User: What surface does the minibinder cover on this DUF177 domain-containing protein?

The target is: MSNRDEFIVPLREAAQSDWVRDLSVDDAFFADSEQSEVLGGHLCVQVRVHRNAGDTYSIRFRGEGQVSVPCDRCLRPVQLPVAFDETVQVGYDDNDSADADLIVIPFSQVNFDVSWELMESLLLNLPTQRVHRRSECDADMLDRFSAEEDSADDEA

The starting binder is: PEEKQYEEDKRAAQYKRMISFLQKRIKQYQKEIKKTNSKRYKWYIRKHIKRLKRKLERLLKALQ

Folding the sequences together gives this model.
């Protein structure tokens, strides 16, 4: 969902002017997206556009901040640090590149919405261990040990 | 052996998140195709869907 002009890049114009933009990604960005992995967050993201030889464009997303995701242990939200530095390639429809990941847009298209590519970059770099420190989870350690052993072994 | 399993689980989790996101993006494009009467715009949307489906297939195969 691209409701914000900050995510809209005039691709050819931006590449001519050494374009760099700092974006704030906040809870509203995640709430407006149709993904359910990230509950919210606050990140600072730098977007840089560079024209490559051969008339493709590199869009670099360099972000750092925190996100809120469900804890894999207790399912309550946990706030985790995230950092990423990802680049995507965009080209016009007359580009003969063999790059399967090249994003091809019509030659007449002036504006490029980076919000989907930004979310992809963030998701690719989410931590794989999504847990609170053990003392911050919602269950007493003794209760978890007792419940697990009772259900496994008592039926002898 | 546990370090190898952890790295495989980490990669699989990243792929699953990306697969889910790509599926949602494809669905969004499919909705856009139904909203427009422009044959030219439909052509570009179909091209984007095709690229995303290729990427999705690569990720699904990598999970196996």
């Amino acid at each position: 969902m691209s409701n914000r002009d900050e995510f809209i890049v005039p691709l050819r114009e931006a590449a001519q002017s050494d374009w760099v933009r700092d974006l704030s990604v906040d809870d509203a960005f995640f709430a407006d997206s149709e993904q359910s992995e990230v509950l919210g967050g606050h990140l600072c993201v730098q977007v840089r556009v560079h024209r490559n030889a051969g008339d493709t464009y590199s869009i670099r997303f360099r972000g750092e901040g925190q996100v809120s995701v469900p804890c894999d242990r207790c399912l309550r939200p946990v706030q985790l640090p995230v950092a990423f530095d990802e680049t995507v390639q965009v080209g016009y429809d007359d580009n003969d590149s063999a790059d399967a990941d090249l994003i091809v847009i019509p030659f007449s298209q002036v504006n490029f919405d980076v919000s989907w590519e930004l979310m992809e970059s963030l998701l690719l770099n989410l931590p794989t261990q999504r847990v609170h420190r053990r003392s911050e989870c919602d269950a007493d350690m003794l209760d978890r040990f007792s419940a697990e052993e009772d259900s496994a072994d008592d039926e002898a | 052996p546990e370090e190898k399993q952890y790295e495989e689980d980490k990669r699989a989790a990243q792929y699953k998140r990306m697969i889910s996101f790509l599926q949602k993006r494809i669905k969004q494009y499919q909705k856009e195709i139904k909203k427009t009467n422009s044959k030219r715009y439909k052509w570009y949307i179909r091209k984007h869907i095709k690229r995303l489906k290729r990427k999705l297939e690569r990720l699904l195969k990598a999970l196996q």

Advisor: The site includes a helical stretch of the target from W116 to L124, a strand from I103 to I105, and loops around E34 to E37, D101 and T128. The binder has two helices, and its starting sequence has no reliable placement on the target. All structures and binding effects here are computed, not measured. Each variant is compared with the parent, meaning the best design so far.

User: Would ordering K24I give me a better binder than I have now?

Advisor: No, the prediction is an equivalent binder. The isoleucine replacing lysine on helix 1 only grazes the target's E34, which seems too little to matter. The starting design remains the parent.

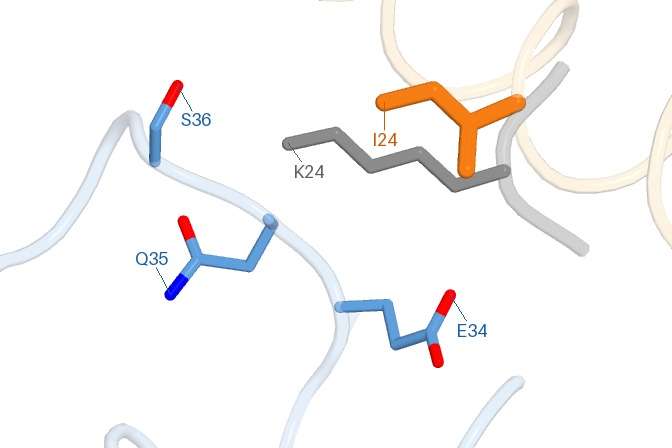
K24I is shown near target E34, Q35 and S36, with the old side chain gray, the new one orange and target residues blue. These views use one predicted model apiece and draw its polar contacts as dashes; the discussion ignores those that don't recur across predictions.

User: Is the R25H variant predicted to be the better binder here?

Advisor: Yes, predicted better. The binder now has a defined pose, with H25 on helix 1 resting against the target's W116. A compact ring may suit the flat tryptophan surface better than a long, flexible arginine does. R25H is carried forward.

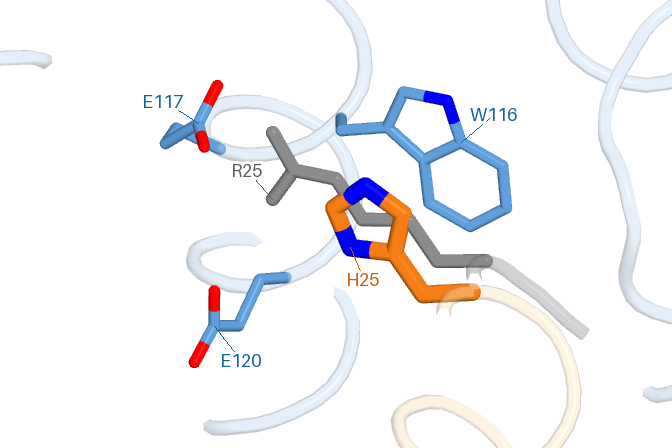
R25H is shown with target W116, E117 and E120.

User: Is K47P with R58V harmful or helpful to the complex?

Advisor: Very harmful in the prediction, with no dependable pose left. In the parent's helix 2, K47 lies against target V104 and R58 forms a salt bridge with target D101. Proline tends to disrupt helices and valine cannot pair with a charge, so either could be responsible. Neither is kept.

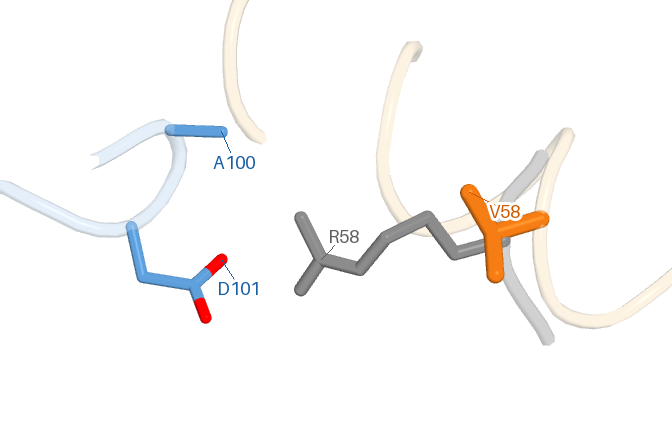
R58V is overlaid on the parent's pose beside target A100 and D101.

User: Would ordering R40E with H48L give me a better binder?

Advisor: No, a far worse one is predicted, and its placement is uncertain. On helix 2, the parent's R40 only brushes target D93, and H48 skims the target strand. Glutamate might repel D93, but such light contacts do not readily explain so large a loss.

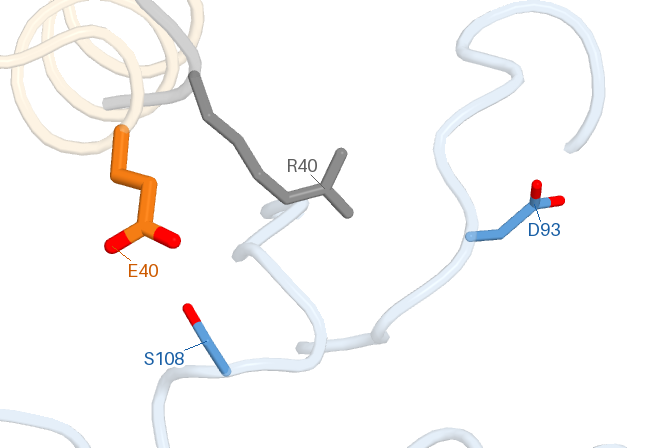
R40E is shown with target D93 and S108.

User: Is the variant with Q14L and Y15L predicted to be the better binder?

Advisor: Yes, predicted better. Position 14 on helix 1 trades a hydrogen bond to the backbone of target L124 for packing against that residue. Position 15 makes no lasting target contact before or after. The nonpolar fit between leucines is a plausible cause, though the mutations are not tested separately. Both join the parent.

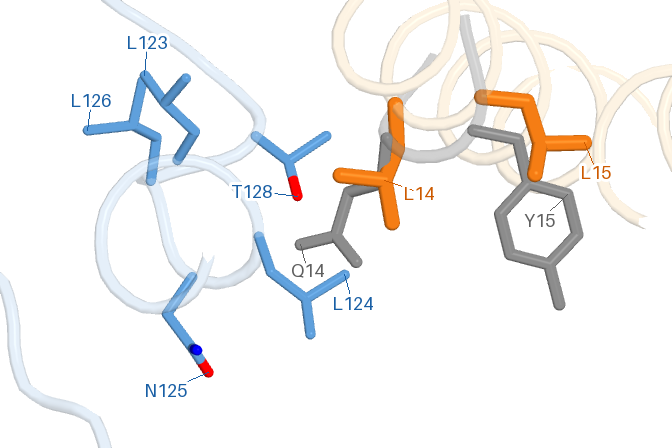
Q14L and Y15L are shown with target L123, L124, L126 and T128.

User: Is F21N with K24N harmful or helpful?

Advisor: Predicted to be severely harmful, leaving no settled pose. The parent's F21 on helix 1 nestles among target Q35, W116, M119, E120 and L123, while K24 leans on target E34. A small, polar asparagine probably cannot replace the phenyl ring in that largely hydrophobic patch, although K24N may contribute too.

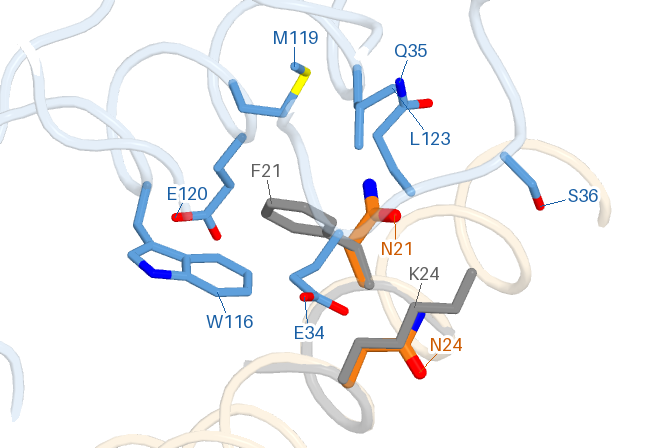
F21N and K24N are overlaid on the parent's pose near target E34, Q35, W116, M119 and L123.

User: Would R17K with L22M give me a better binder?

Advisor: No, it is expected to be much worse and cannot be placed reliably. On helix 1, R17 forms a salt bridge with target E37 and packs against L126, despite the target's positive R130 nearby. The binder's L22 only grazes target E120. Lysine keeps the charge, so arginine's reach and shape may matter, but the methionine could also be at fault.

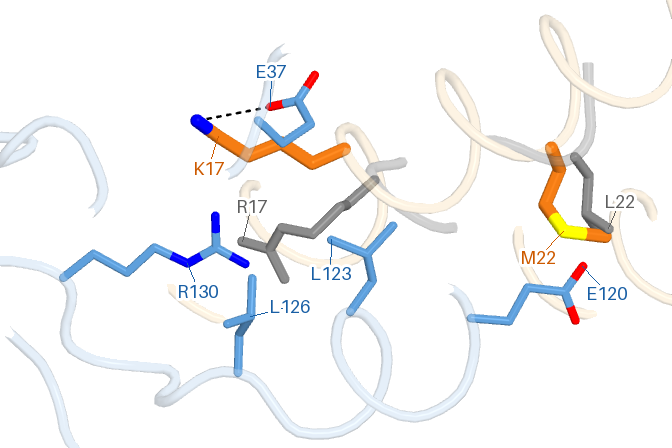
R17K and L22M are shown with target E37, E120, L126 and R130.

User: Is the variant with L14I and K24E predicted to bind better?

Advisor: No, predicted far worse, without a trustworthy pose. The parent has L14 against target L124 and K24 against target E34. Isoleucine branches closer to the backbone and may fit poorly, while glutamate brings a negative charge to an acidic loop. Their effects cannot be separated here.

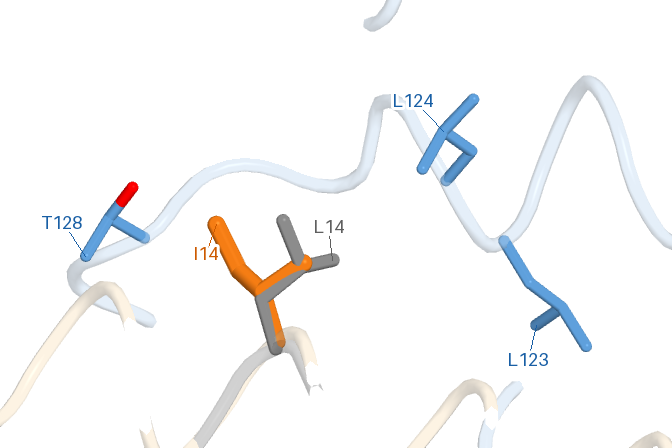
L14I is overlaid on the parent's pose with target L123, L124 and T128.

User: Is Y44F harmful or helpful to the complex?

Advisor: Neither; it is predicted to be roughly neutral. Removing the hydroxyl from this helix 2 residue costs a hydrogen bond to target D93, but the ring still covers target V104, I105 and P106 and now packs against D93. The hydrogen bond therefore seems dispensable. The parent keeps Y44.

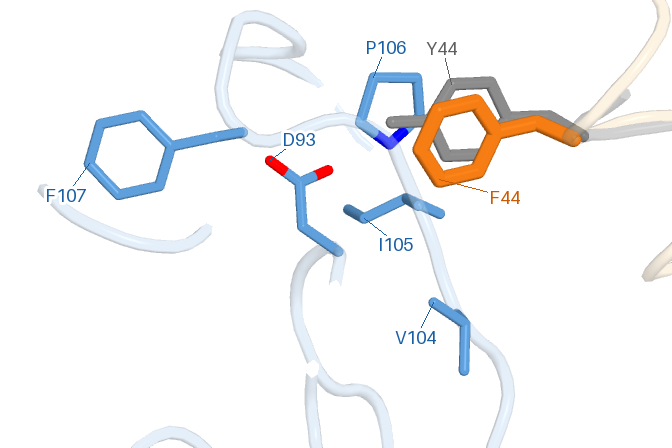
Y44F is shown with target D93, V104, I105 and P106.

User: Would ordering L59Y give me a better binder than I have now?

Advisor: Yes, a better binder is predicted. L59 on helix 2 has no consistent contact with the target, whereas the longer tyrosine just reaches target E120 and L124. It may extend the edge of the interface, though these faint contacts hardly explain the gain. L59Y is carried forward.

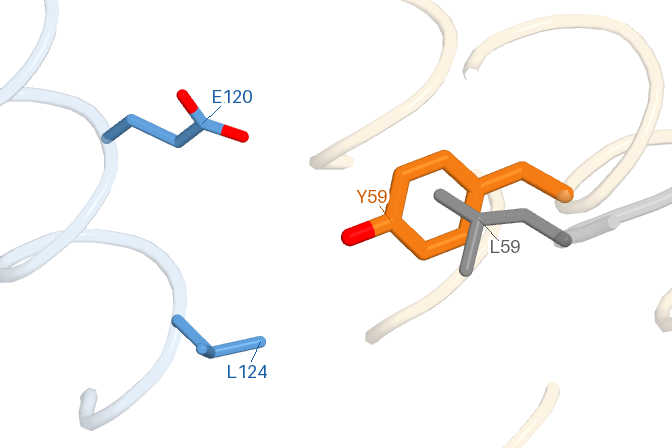
L59Y is shown with target E120 and L124.

User: Is the variant with R17Y and K24I predicted to be the better binder?

Advisor: No, predicted much worse, with no clear placement. The parent's R17 pairs with target E37, packs against L123 and L126, and hydrogen bonds to the L123 backbone, while K24 rests on target E34. Tyrosine cannot keep the salt bridge, a plausible cost, but K24I may share the blame.

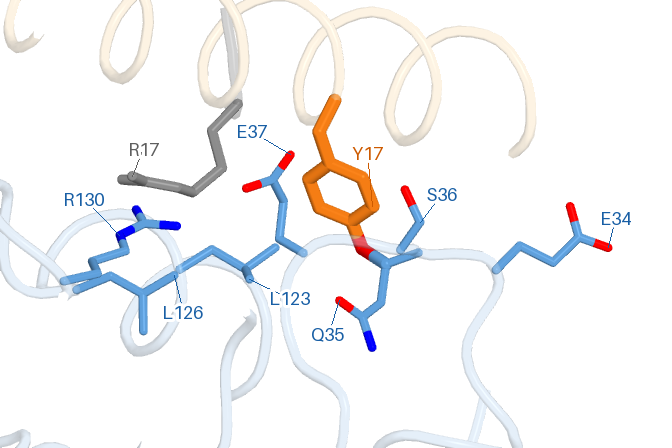
R17Y is shown with target E37, L123, L126 and R130.

User: Is H25T with H48I harmful or helpful?

Advisor: Strongly harmful as modelled, and the pose becomes uncertain. In the parent, H25 sits against target W116, and H48 hydrogen bonds to the backbone of target V104. Threonine has no ring and isoleucine's side chain cannot form hydrogen bonds, so each helix may lose a foothold.

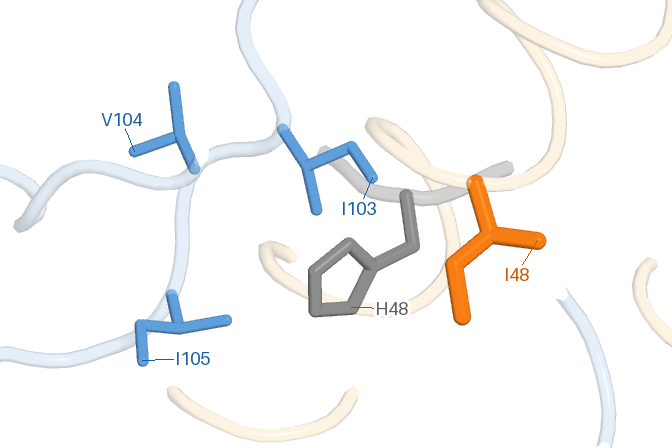
H48I is shown with target I103, V104 and I105.

User: Would ordering K24W with H25E give me a better binder?

Advisor: No, the prediction is far worse, with no convincing pose. These mutations replace the lysine against target E34 and the histidine against target W116. Tryptophan may crowd the loop, and glutamate may be unwelcome beside a target helix bearing E117 and E120. Either could account for the loss.

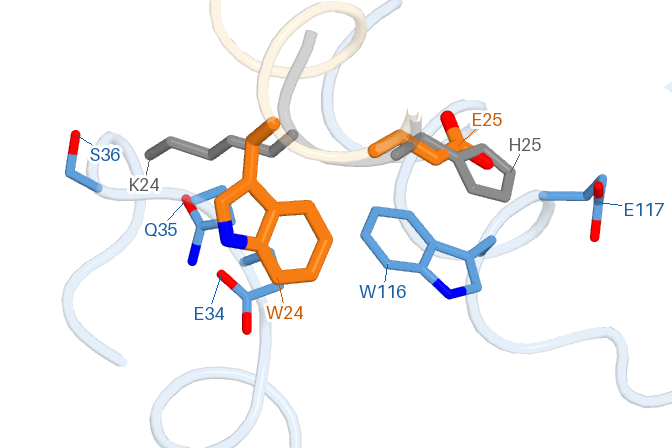
K24W and H25E are overlaid on the parent's pose near target E34, Q35, W116 and E117.

User: Is K24Y alone predicted to make the better binder?

Advisor: No, predicted far worse. Replacing the lysine that rests on target E34 is enough to unsettle the pose. A bulky ring may fit badly beside this loop, or the positive charge may help here. The neutral K24I result says little about charge, because its parent has no reliable pose to lose.

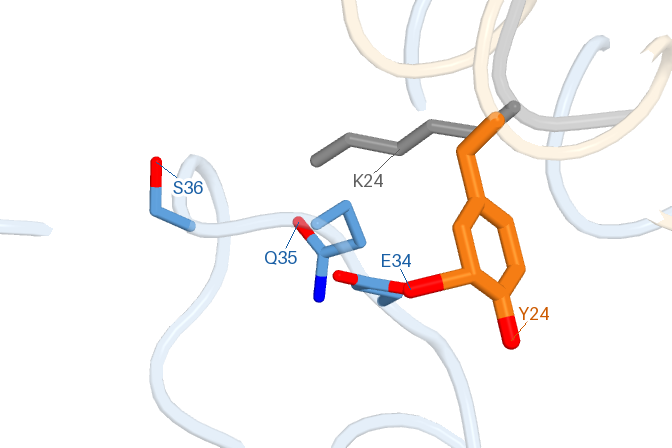
K24Y is shown with target E34, Q35 and S36.

User: Is K10R harmful or helpful to the complex?

Advisor: Harmful, according to the prediction. K10 on helix 1 packs against target T128 and hydrogen bonds to its backbone. Arginine keeps the packing and the charge but loses that bond, suggesting that its broader tip fits less well. K10 stays.

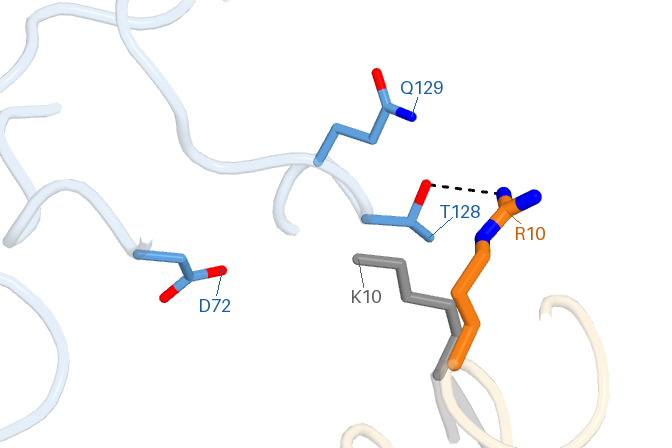
K10R is shown with target D72, T128 and Q129.

User: Would L22N with Q28H give me a better binder than I have now?

Advisor: Yes, it is expected to bind better. On helix 1, position 22 brushes target E120 and position 28 lies against target W116 both before and after, while the binder's K24 loses its packing on target E34. Histidine's ring may suit W116 better than glutamine does, but the contacts do not establish which mutation helps. Both are carried forward.

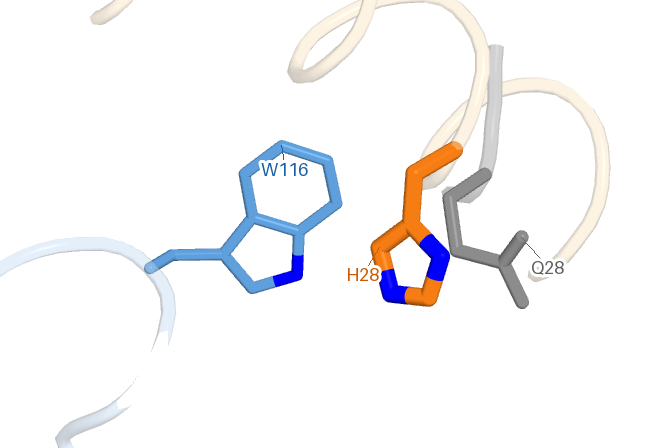
Q28H is shown with target W116.

User: On this parent, is R17Y with K24I predicted to be the better binder?

Advisor: No, predicted worse, although this time a pose holds. Y17 packs against target E37 and R130 and hydrogen bonds to R130, but gives up arginine's salt bridge to E37 and its contacts with target L123 and L126. I24 packs against target E34, Q35 and W116, which lysine only skims. The new contacts apparently do not repay those lost, and the parent stays.

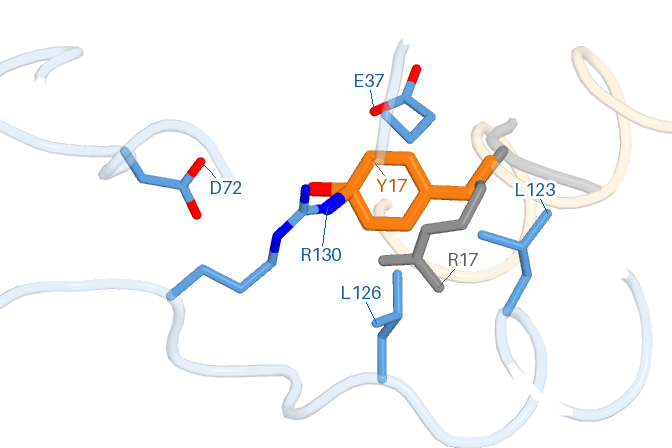
R17Y is shown with target E37, D72, L123, L126 and R130.

User: Which design is best overall?

Advisor: The best carries Q14L, Y15L, L22N, R25H, Q28H and L59Y. It is predicted to bind far better than the start, with a confidently modelled interface.

Its sequence is: PEEKQYEEDKRAALLKRMISFNQKHIKHYQKEIKKTNSKRYKWYIRKHIKRLKRKLERYLKALQ

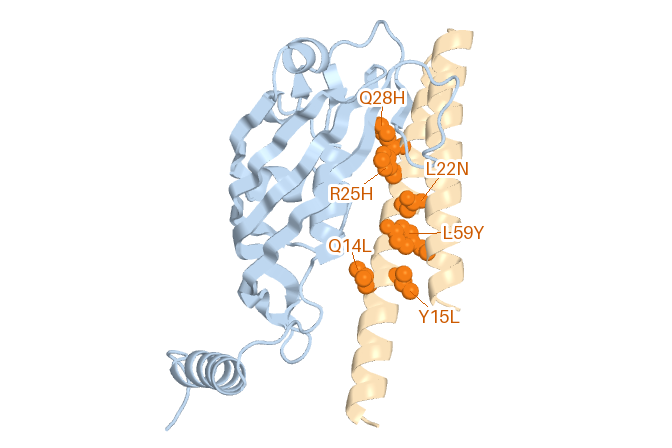
The whole complex is shown with the target pale blue, the binder pale orange and side chains that differ from the start as orange spheres.

User: What does this target want from a binder?

Advisor: The predictions favor a nonpolar center on binder helix 1, with L14 and M18 against target L124 and the F21 ring among target W116, M119 and L123. Beside it, they favor histidines at 25 and 28 against target W116, arginine at 17 for target E37, and lysine at 10 against target T128.

On helix 2, they favor an aromatic ring at 44, either tyrosine or phenylalanine, over target V104 to P106. Long, positive side chains complete that face: K47 and R51 lie along the target strand, R54 bonds to the backbone of target A100, and K55 and R58 pair with target E120 and D101, respectively. Tyrosine is preferred to leucine at 59, despite its light contact.

The clearest things to avoid are tyrosine at binder position 24 and arginine at 10. The predictions also disfavor proline within helix 2, acidic residues at 24, 25 or 40, and the tested replacements of L14, R17, F21, H25, H48 and R58, though that evidence comes from paired mutations. Keeping a residue's charge or hydrophobicity does not guarantee keeping its predicted fit.